The target is a DUF7053 domain-containing protein from Mytilinidiaceae.

Target sequence: MSRSSHTLHVAALIPANISPSDIIATLHNHTNCLTVQSLTCGHQEVPAHDDVQSDPYFAPTSSAPPAPLKSYEVTEVVTIVPGIGDWGKKTIKFFSHFQDTATGLRTRADASMGVVLHAEYRVQPGGADGEVDGEGEGIGYAEWVLAEEVTVECSWWLMPLVKGNVYKAHRDMVRKLVEQVIAEKNAQRIAMGTGAY

Starting minibinder sequence: ELSEEELVREIQELQEEISELFVEYARRYPDTGDGDPSEIAERSFNVFIYILENLDDPEEMLEAMKRYKRLLKELLEQQ

A model of the two together, with the target as the first chain:
């Protein structure tokens, strides 16, 4: 069967009181991306497959040594039929692969049915006229944004099903990552305020 | 027999219908999430991955999706 490829762009604004380096540090702690979605119930670092180690997506394009590639087996519990307890649930597993970059993170996920996702997260300057995602949604203006480009590759007949869901999930994921840093900063501020007594 | 174009269109239509039914059903039951649209969208996607994982071709997939849509409609009507 023929395979199709589709590239999505999503972004989240970084508030002025959050530094770009805080977001990059959050991305470099892979647990944050692996647990940002509530369905994930576990993950474990595993050795990378040969085909992932040879994937040109992770090959260096400069003279600098590349960051190490880390691979994880991720476990999710999915509700297939709501309202019937454990009878309606299924456990699924997939592999996710992470490589730190100076401005963020490169990832690959190998989902079911040969669906492959390549994603790059970048903390970058916001657009001068504001940020617009790949579906044309206006996001607003900030000096810094967390941007993600996701390339989905799968069989042509799967693409209509997959691309819309990938867009929605990844739009939410970049937002949640920034919100996590905001929440950590707010908790730190509140704790320091209460400790001033 | 459906053309490739008709098949893609039917898959997209079924996906949208199933997602809407699943979102409505998930809001009635707390074990599917807390009503956050992004979590509901993620759960819808994982259901489609489960359905697709068991099938080899798009016509069998359409039939499985139609059966799942009927199941969700029946569950919603059991008030």
């Amino acid at each position: 069967m023929s395979r199709s490829s589709h590239t999505l762009h999503v972004a989240a604004l970084i508030p002025a009181n959050i530094s770009p380096s805080d977001i990059i540090a959050t991305l470099h702690n892979h647990t944050n991306c692996l647990t940002v979605q509530s369905l994930t119930c576990g993950h474990q670092e595993v050795p990378a497959h040969d085909d992932v180690q040879s994937d040109p997506y992770f090959a260096p394009t400069s003279s600098a040594p590349p960051a190490p590639l880390k691979s994880y087996e991720v476990t999710e519990v999915v509700t297939i039929v709501p309202g019937i307890g454990d009878w309606g649930k299924k456990t699924i597993k997939f592999f996710s692969h992470f490589q730190d970059t100076a401005t963020g993170l490169r990832t690959r996920a190998d989902a079911s049915m040969g669906v492959v996702l390549h994603a790059e997260y970048r903390v970058q300057p916001g657009g001068a006229d504001g940020e617009v995602d790949g579906e044309g949604e206006g996001i607003g203006y900030a000096e810094w944004v967390l941007a993600e480009e996701v390339t989905v590759e799968c069989s042509w007949w799967l693409m209509p099903l997959v691309k819309g869901n990938v867009y929605k999930a990844h739009r939410d994921m970049v937002r949640k990552l920034v919100e996590q840093v905001i929440a950590e900063k707010n908790a730190q501020r509140i704790a320091m305020g209460t400790g001033a007594y | 027999e459906l053309s490739e174009e008709e098949l893609v269109r039917e898959i997209q239509e079924l996906q949208e219908e199933i997602s809407e039914l699943f979102v409505e059903y998930a809001r009635r039951y707390p074990d599917t999430g807390d009503g956050d649209p992004s979590e509901i969208a993620e759960r819808s996607f994982n259901v489609f991955i489960y359905i697709l994982e068991n099938l080899d071709d798009p016509e069998e997939m359409l039939e499985a999706m139609k059966r799942y849509k009927r199941l969700l409609k029946e569950l919603l009507e059991q008030q």

All structures and binding effects here are computed predictions, plausible but unmeasured.

## Variant 1: positions 44 and 45

The binder changes S to N at position 44 and F to L at 45, where neither residue steadily touches the target. The predicted effect on binding is favorable, and this becomes the working design. Neither new residue makes steady contact, so the contacts leave the gain unexplained.

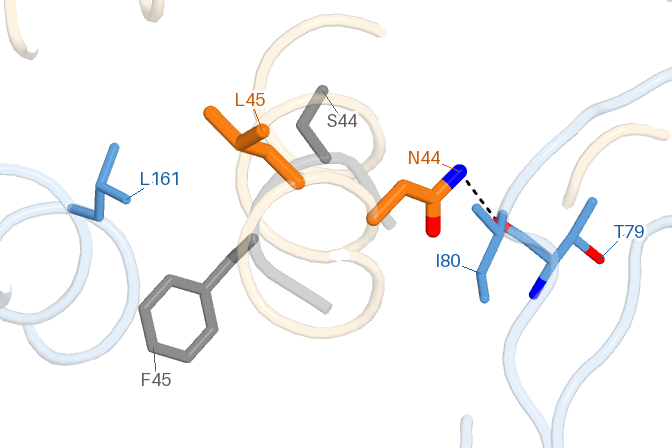
Positions 44 and 45 (old side chains gray, new orange) with target T79, I80 and L161 (blue). In every panel, a dashed line is a polar contact in that particular model; a bond that most other predictions lack is treated as absent in the text.

## Variant 2: positions 44, 47 and 61

Next come N to D at position 44, V to L at 47 and M to K at 61. V47 touches target I80, and M61 target W157. The binder is predicted to lose much of its affinity, and the changes are dropped. No reliable complex emerges; placing charged lysine against tryptophan is one possible cause.

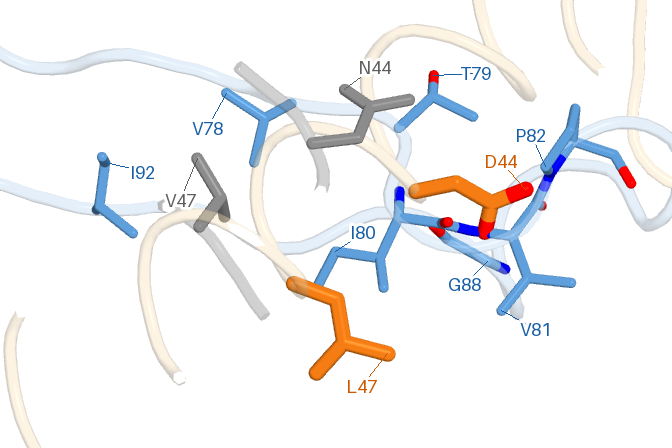
The changes at 44 and 47, overlaid on the earlier pose near target V78 and I80.

## Variant 3: position 57

D changes to L at position 57, a loop residue grazing target W157. Against the working design, the modelled hold is far looser, so D57 stays. With no dependable pose, the reason is uncertain, though aspartate may support the loop's shape.

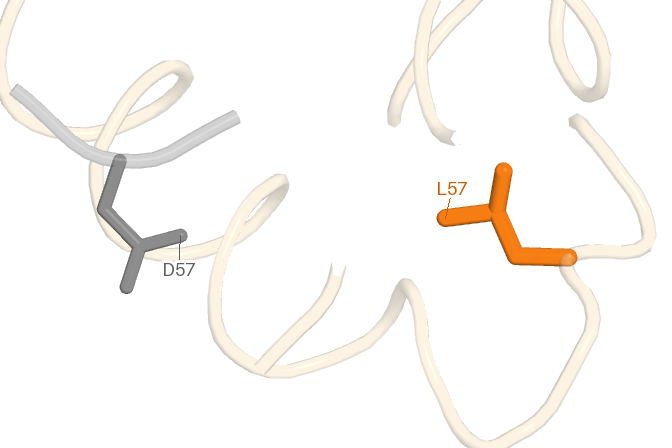
D to L at position 57, overlaid on the earlier pose with no target residue nearby.

## Variant 4: positions 22, 42 and 65

This variant changes F to R at position 22, E to T at 42 and M to L at 65. Only M65 reaches the target, brushing L161. Binding is expected to improve, and all three are kept. R22 hydrogen-bonds to the target's T79 backbone, while T42 bonds to target Q37 and rests against L39. L65 still brushes L161, so the new polar contacts seem the likelier explanation.

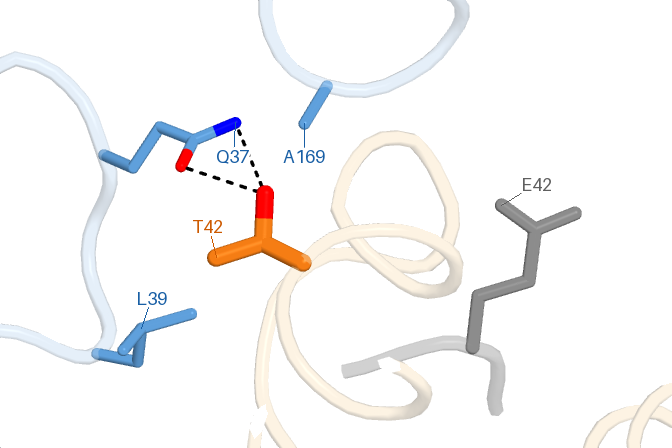
E to T at position 42, with target Q37, L39 and A169.

## Variant 5: positions 36 and 44

D changes to E at position 36, and N to R at 44. D36 forms a salt bridge with target K176, and N44 grazes target N165. The predicted effect is strongly detrimental, and neither is kept. The binder shifts: E36 meets target W87, R44 has no steady partner, and hydrogen bonds to target N165, D172 and K176 disappear. The longer side chains may not fit the earlier arrangement.

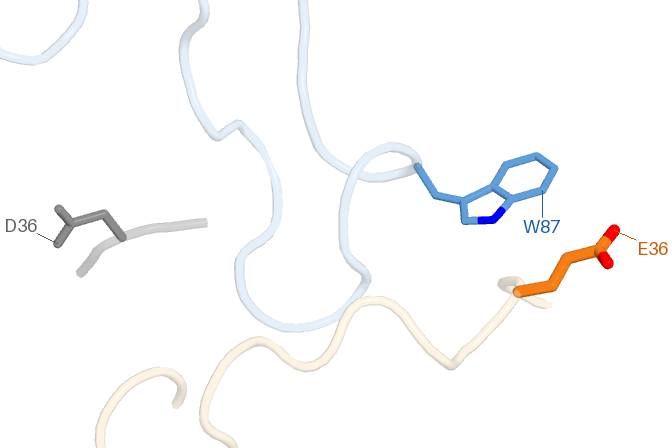
D to E at position 36, with target W87.

## Variant 6: positions 12, 35 and 56

The changes are Q to I at position 12, G to S at 35 and D to P at 56. The old residues skim target P160, S38 and M1, respectively. Predicted affinity falls, so the working design stands. I12 settles against P160, but S35 and P56 lack steady contacts, and binder L7 leaves target W156. Losing glycine or adding proline may restrict the loops unfavorably.

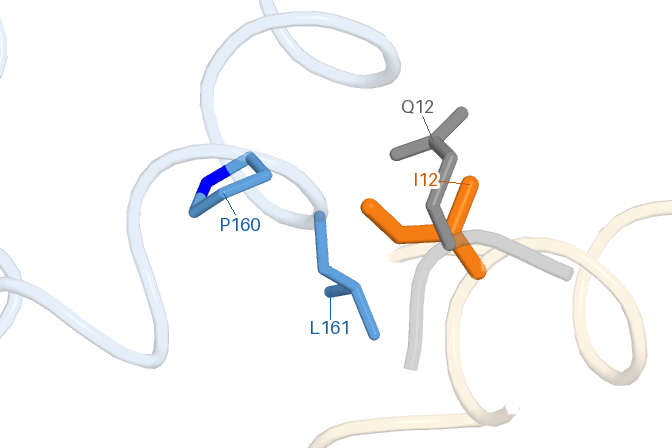
Q to I at position 12, with target P160 and L161.

## Variant 7: positions 7, 56 and 68

Here L changes to K at position 7, D to G at 56 and Y to I at 68. L7 lies against target W156, D56 skims target M1, and Y68 contacts target I80 and hydrogen-bonds to its backbone. The modelled hold is much looser, and the variant is discarded. Its placement is uncertain, but charging a hydrophobic contact and removing tyrosine's hydroxyl could both hurt.

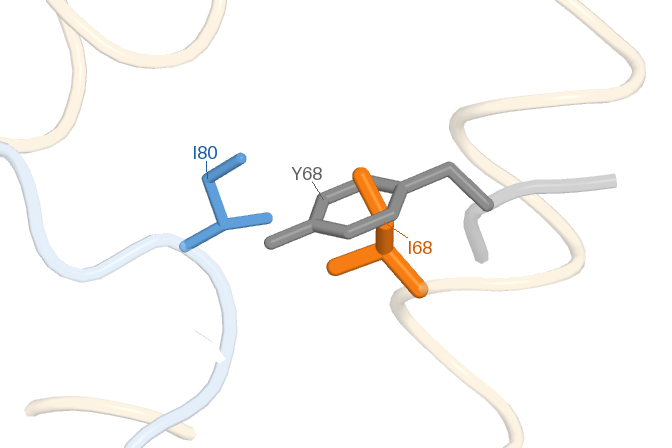
Y to I at position 68, with target I80.

## Variant 8: positions 39, 45 and 52

E changes to H at position 39, L to F at 45 and L to M at 52. On the target, E39 bonds to S38 and K176, L45 touches V162 and N165, and L52 grazes M113, L158 and L161. Binding is expected to diminish, so none is kept. H39 hydrogen-bonds to K176 but loses the salt bridge and target S38. F45 reaches more target residues and M52 presses on L161, yet the polar losses may outweigh this packing.

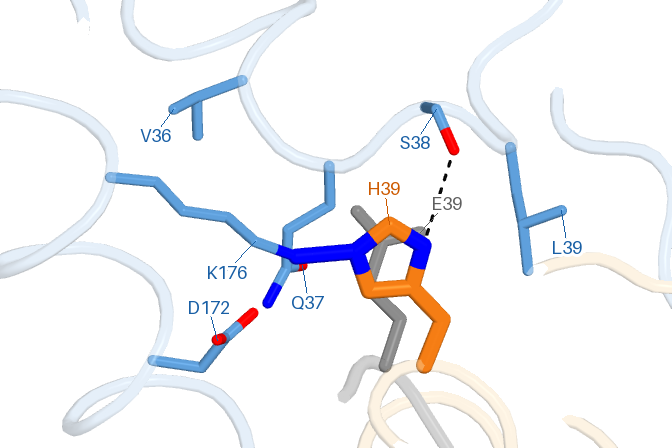
E to H at position 39, with target S38, D172 and K176.

## Variant 9: positions 41, 42 and 52

Now A changes to L at position 41, T to S at 42 and L to K at 52. A41 touches target N165 and K168, T42 bonds to target Q37, and L52 makes only glancing contacts. The predicted effect is neutral, and the working design stands. All three new residues make less contact; a new hydrogen bond from binder N44 to N165 may help compensate.

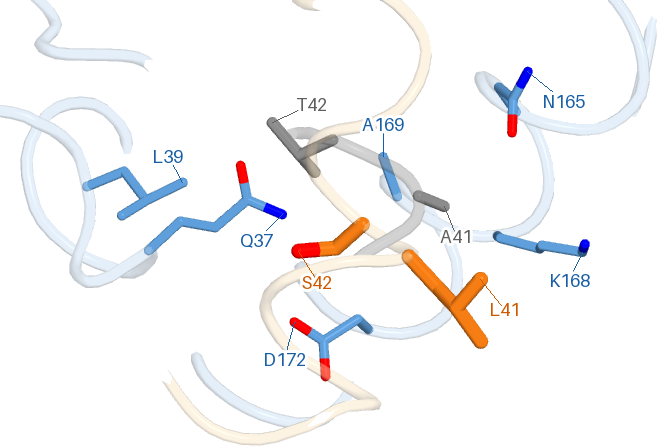
The changes at 41 and 42, with target Q37, N165 and K168.

## Variant 10: position 19

S changes to Y at position 19, which has no steady target partner. The binder gains predicted affinity, and Y19 is carried forward. It lies against target K168, probably because the ring spans a gap that serine cannot. Binder L75 also gains contact with target P82.

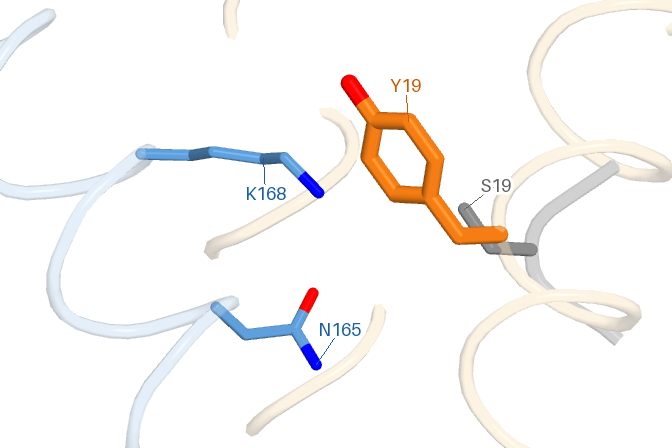
S to Y at position 19, with target N165 and K168.

## Variant 11: position 11

I changes to M at position 11, which sits against target P160 and L161. The modelled hold is firmer, and M11 joins the working design. Its partners are unchanged, so flexible methionine may simply fit them better. Elsewhere, binder R43 and E53 pick up target V78 and M113.

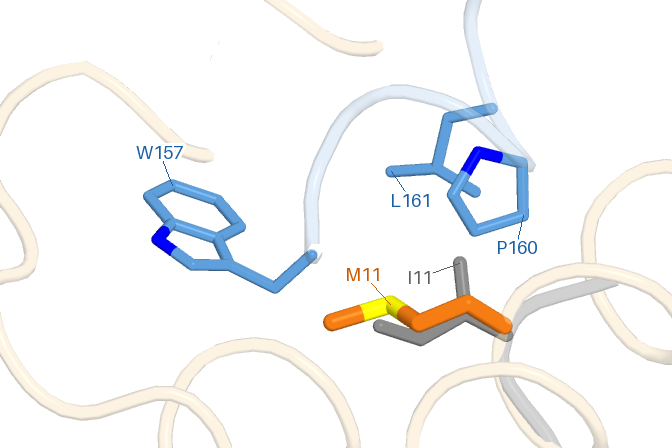
I to M at position 11, with target W157, P160 and L161.

## Variant 12: positions 34, 39 and 43

The changes are D to P at position 34, E to D at 39 and R to N at 43. On the target, D34 touches P82, E39 bonds to S38 and K176, and R43 touches V78. Improved binding is expected, and all three are kept. P34 grazes target T79, while N43 hydrogen-bonds to its backbone. D39 retains glutamate's bonds without crowding negatively charged target D172, although binder D36 now approaches it. The shorter polar side chains may suit this surface better.

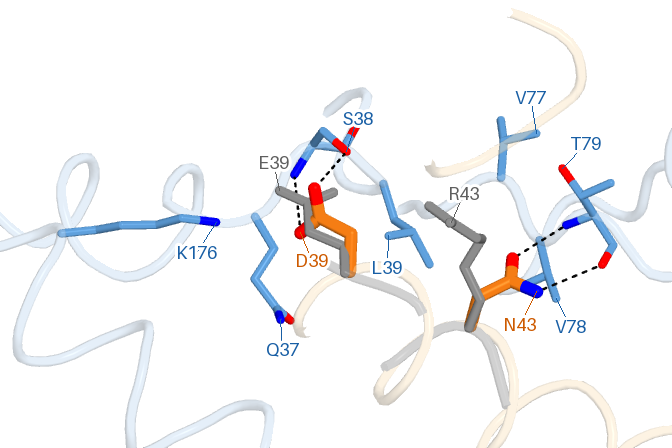
The changes at 39 and 43, with target S38, T79 and K176.

## Variant 13: positions 12, 49 and 58

Q changes to A at position 12, I to L at 49 and P to L at 58. Q12 skims target P160, I49 touches target S112 and M113, and P58 lacks steady contact. The computed effect is neutral, so none is adopted. On the target, A12 meets P160, L58 meets W157, and L49 meets M113, V115 and L158. Contacts lost by binder L7, M11 and S38 may cancel these gains.

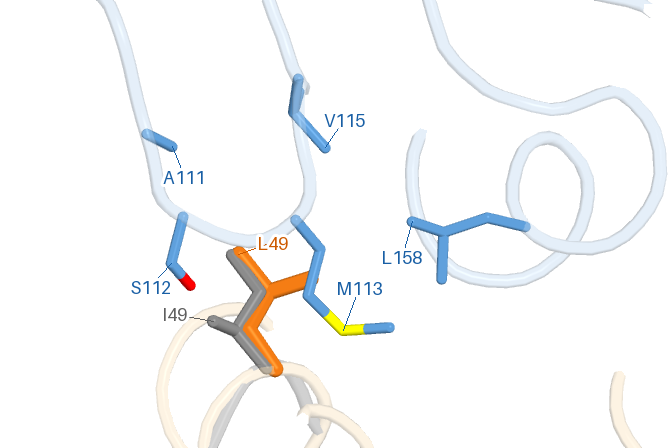
I to L at position 49, with target M113, V115 and L158.

## Variant 14: position 15

Q changes to S at position 15, which touches target L161 and hydrogen-bonds to N165. Predicted affinity roughly matches the working design, and Q15 stays. Serine makes both contacts too, suggesting that length matters little here.

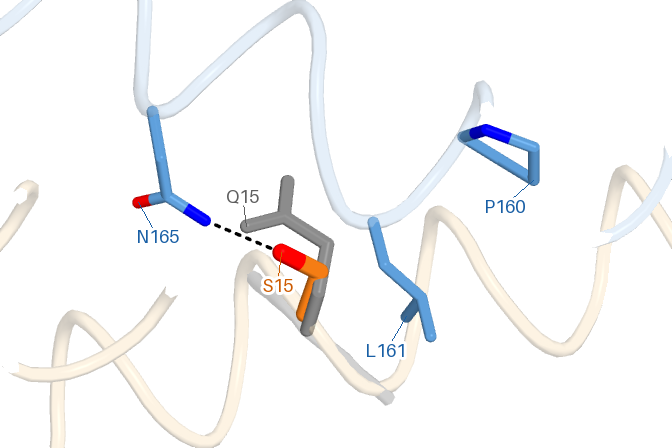
Q to S at position 15, with target L161 and N165.

## Variant 15: positions 4, 7, 45 and 49

This variant changes E to H at position 4, L to I at 7, L to V at 45 and I to L at 49. On the target, E4 and L7 touch W156, L45 touches V162, and I49 touches S112 and M113. The predicted hold is firmer, and all four are kept. H4 and I7 stay on W156, V45 adds target N165, and L49 contacts target M113, V115 and L158. Better hydrophobic fit is plausible, but no single change can take the credit, and L49 also appears in neutral variant 13.

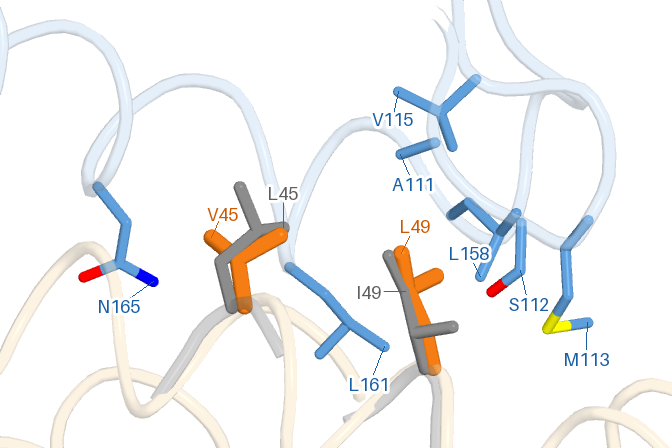
The changes at 45 and 49, with target M113, V115, L158 and N165.

## Variant 16: positions 38, 48 and 53

S changes to E at position 38, F to G at 48 and E to R at 53. Binder S38 hydrogen-bonds to target D172 and K176, while F48 and E53 lean on target L161 and M113. Binding is expected to diminish sharply, and the changes are dropped. All three new residues merely graze the target. Glutamate may repel D172, while glycine removes a ring and may destabilize the helix.

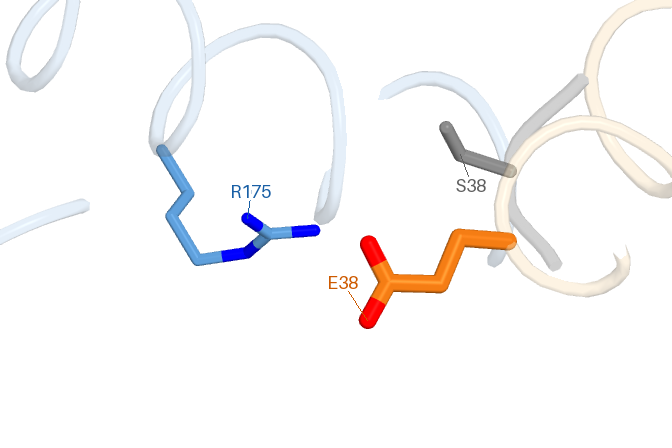
S to E at binder position 38, with target R175.

## Variant 17: position 39

D changes to T at position 39, which bonds to target S38 and K176 and touches L39. The predicted effect is neutral, so D39 stays. Threonine loses the salt bridge but keeps L39 and a hydrogen bond to target S38, suggesting that the charge is dispensable.

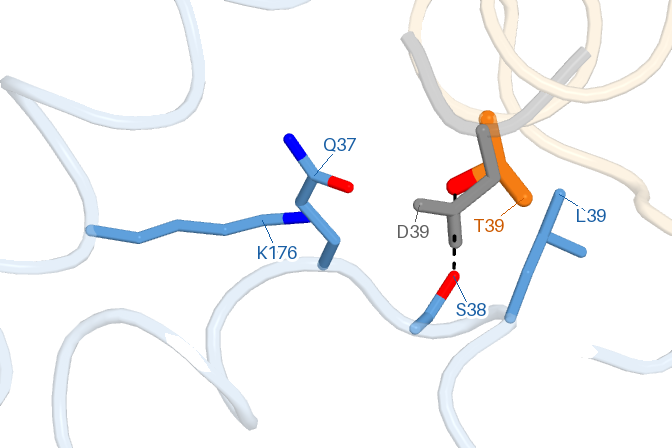
D to T at binder position 39, with target S38, L39 and K176.

## What the predictions favor

The best design is variant 15, predicted to bind far better than the start: ELSHEEIVREMQELQEEIYELRVEYARRYPDTGPGDPSDIATNNVNVFLYILENLDDPEEMLEALKRYKRLLKELLEQQ

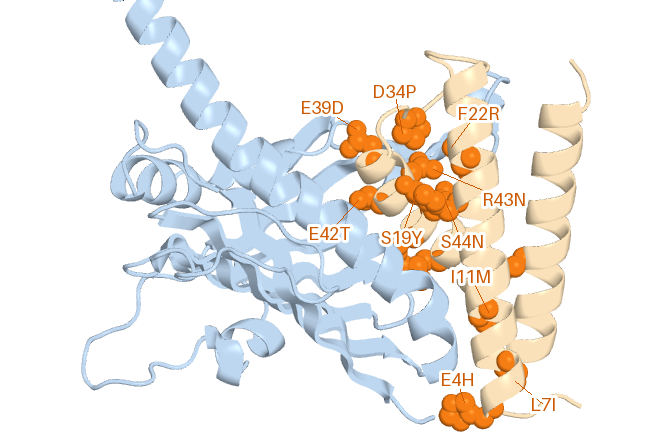
The final complex, with target pale blue, binder pale orange and changed side chains as orange spheres.

The predictions favor nonpolar side chains at binder positions 7, 8, 11, 48 and 61 against target W156, W157, P160 and L161, and aliphatic ones at 45 and 49 near target V162 and M113. Binder V47 and Y68 cover target I80, and Y19 reaches target K168. Only Y19 and M11 are gains tested alone.

They also favor hydrogen-bond donors at binder positions 22, 43 and 68 for the target's T79 and I80 backbone, a polar residue at 15 for target N165, and short polar or acidic residues at 36, 38, 39 and 42 facing target Q37, S38, D172 and K176.

They disfavor leucine at binder position 57. From combined changes, and so less certainly, they also argue against lysine at 7 or 61, glutamate at 36 or 38, and removing the rings at 48 or 68.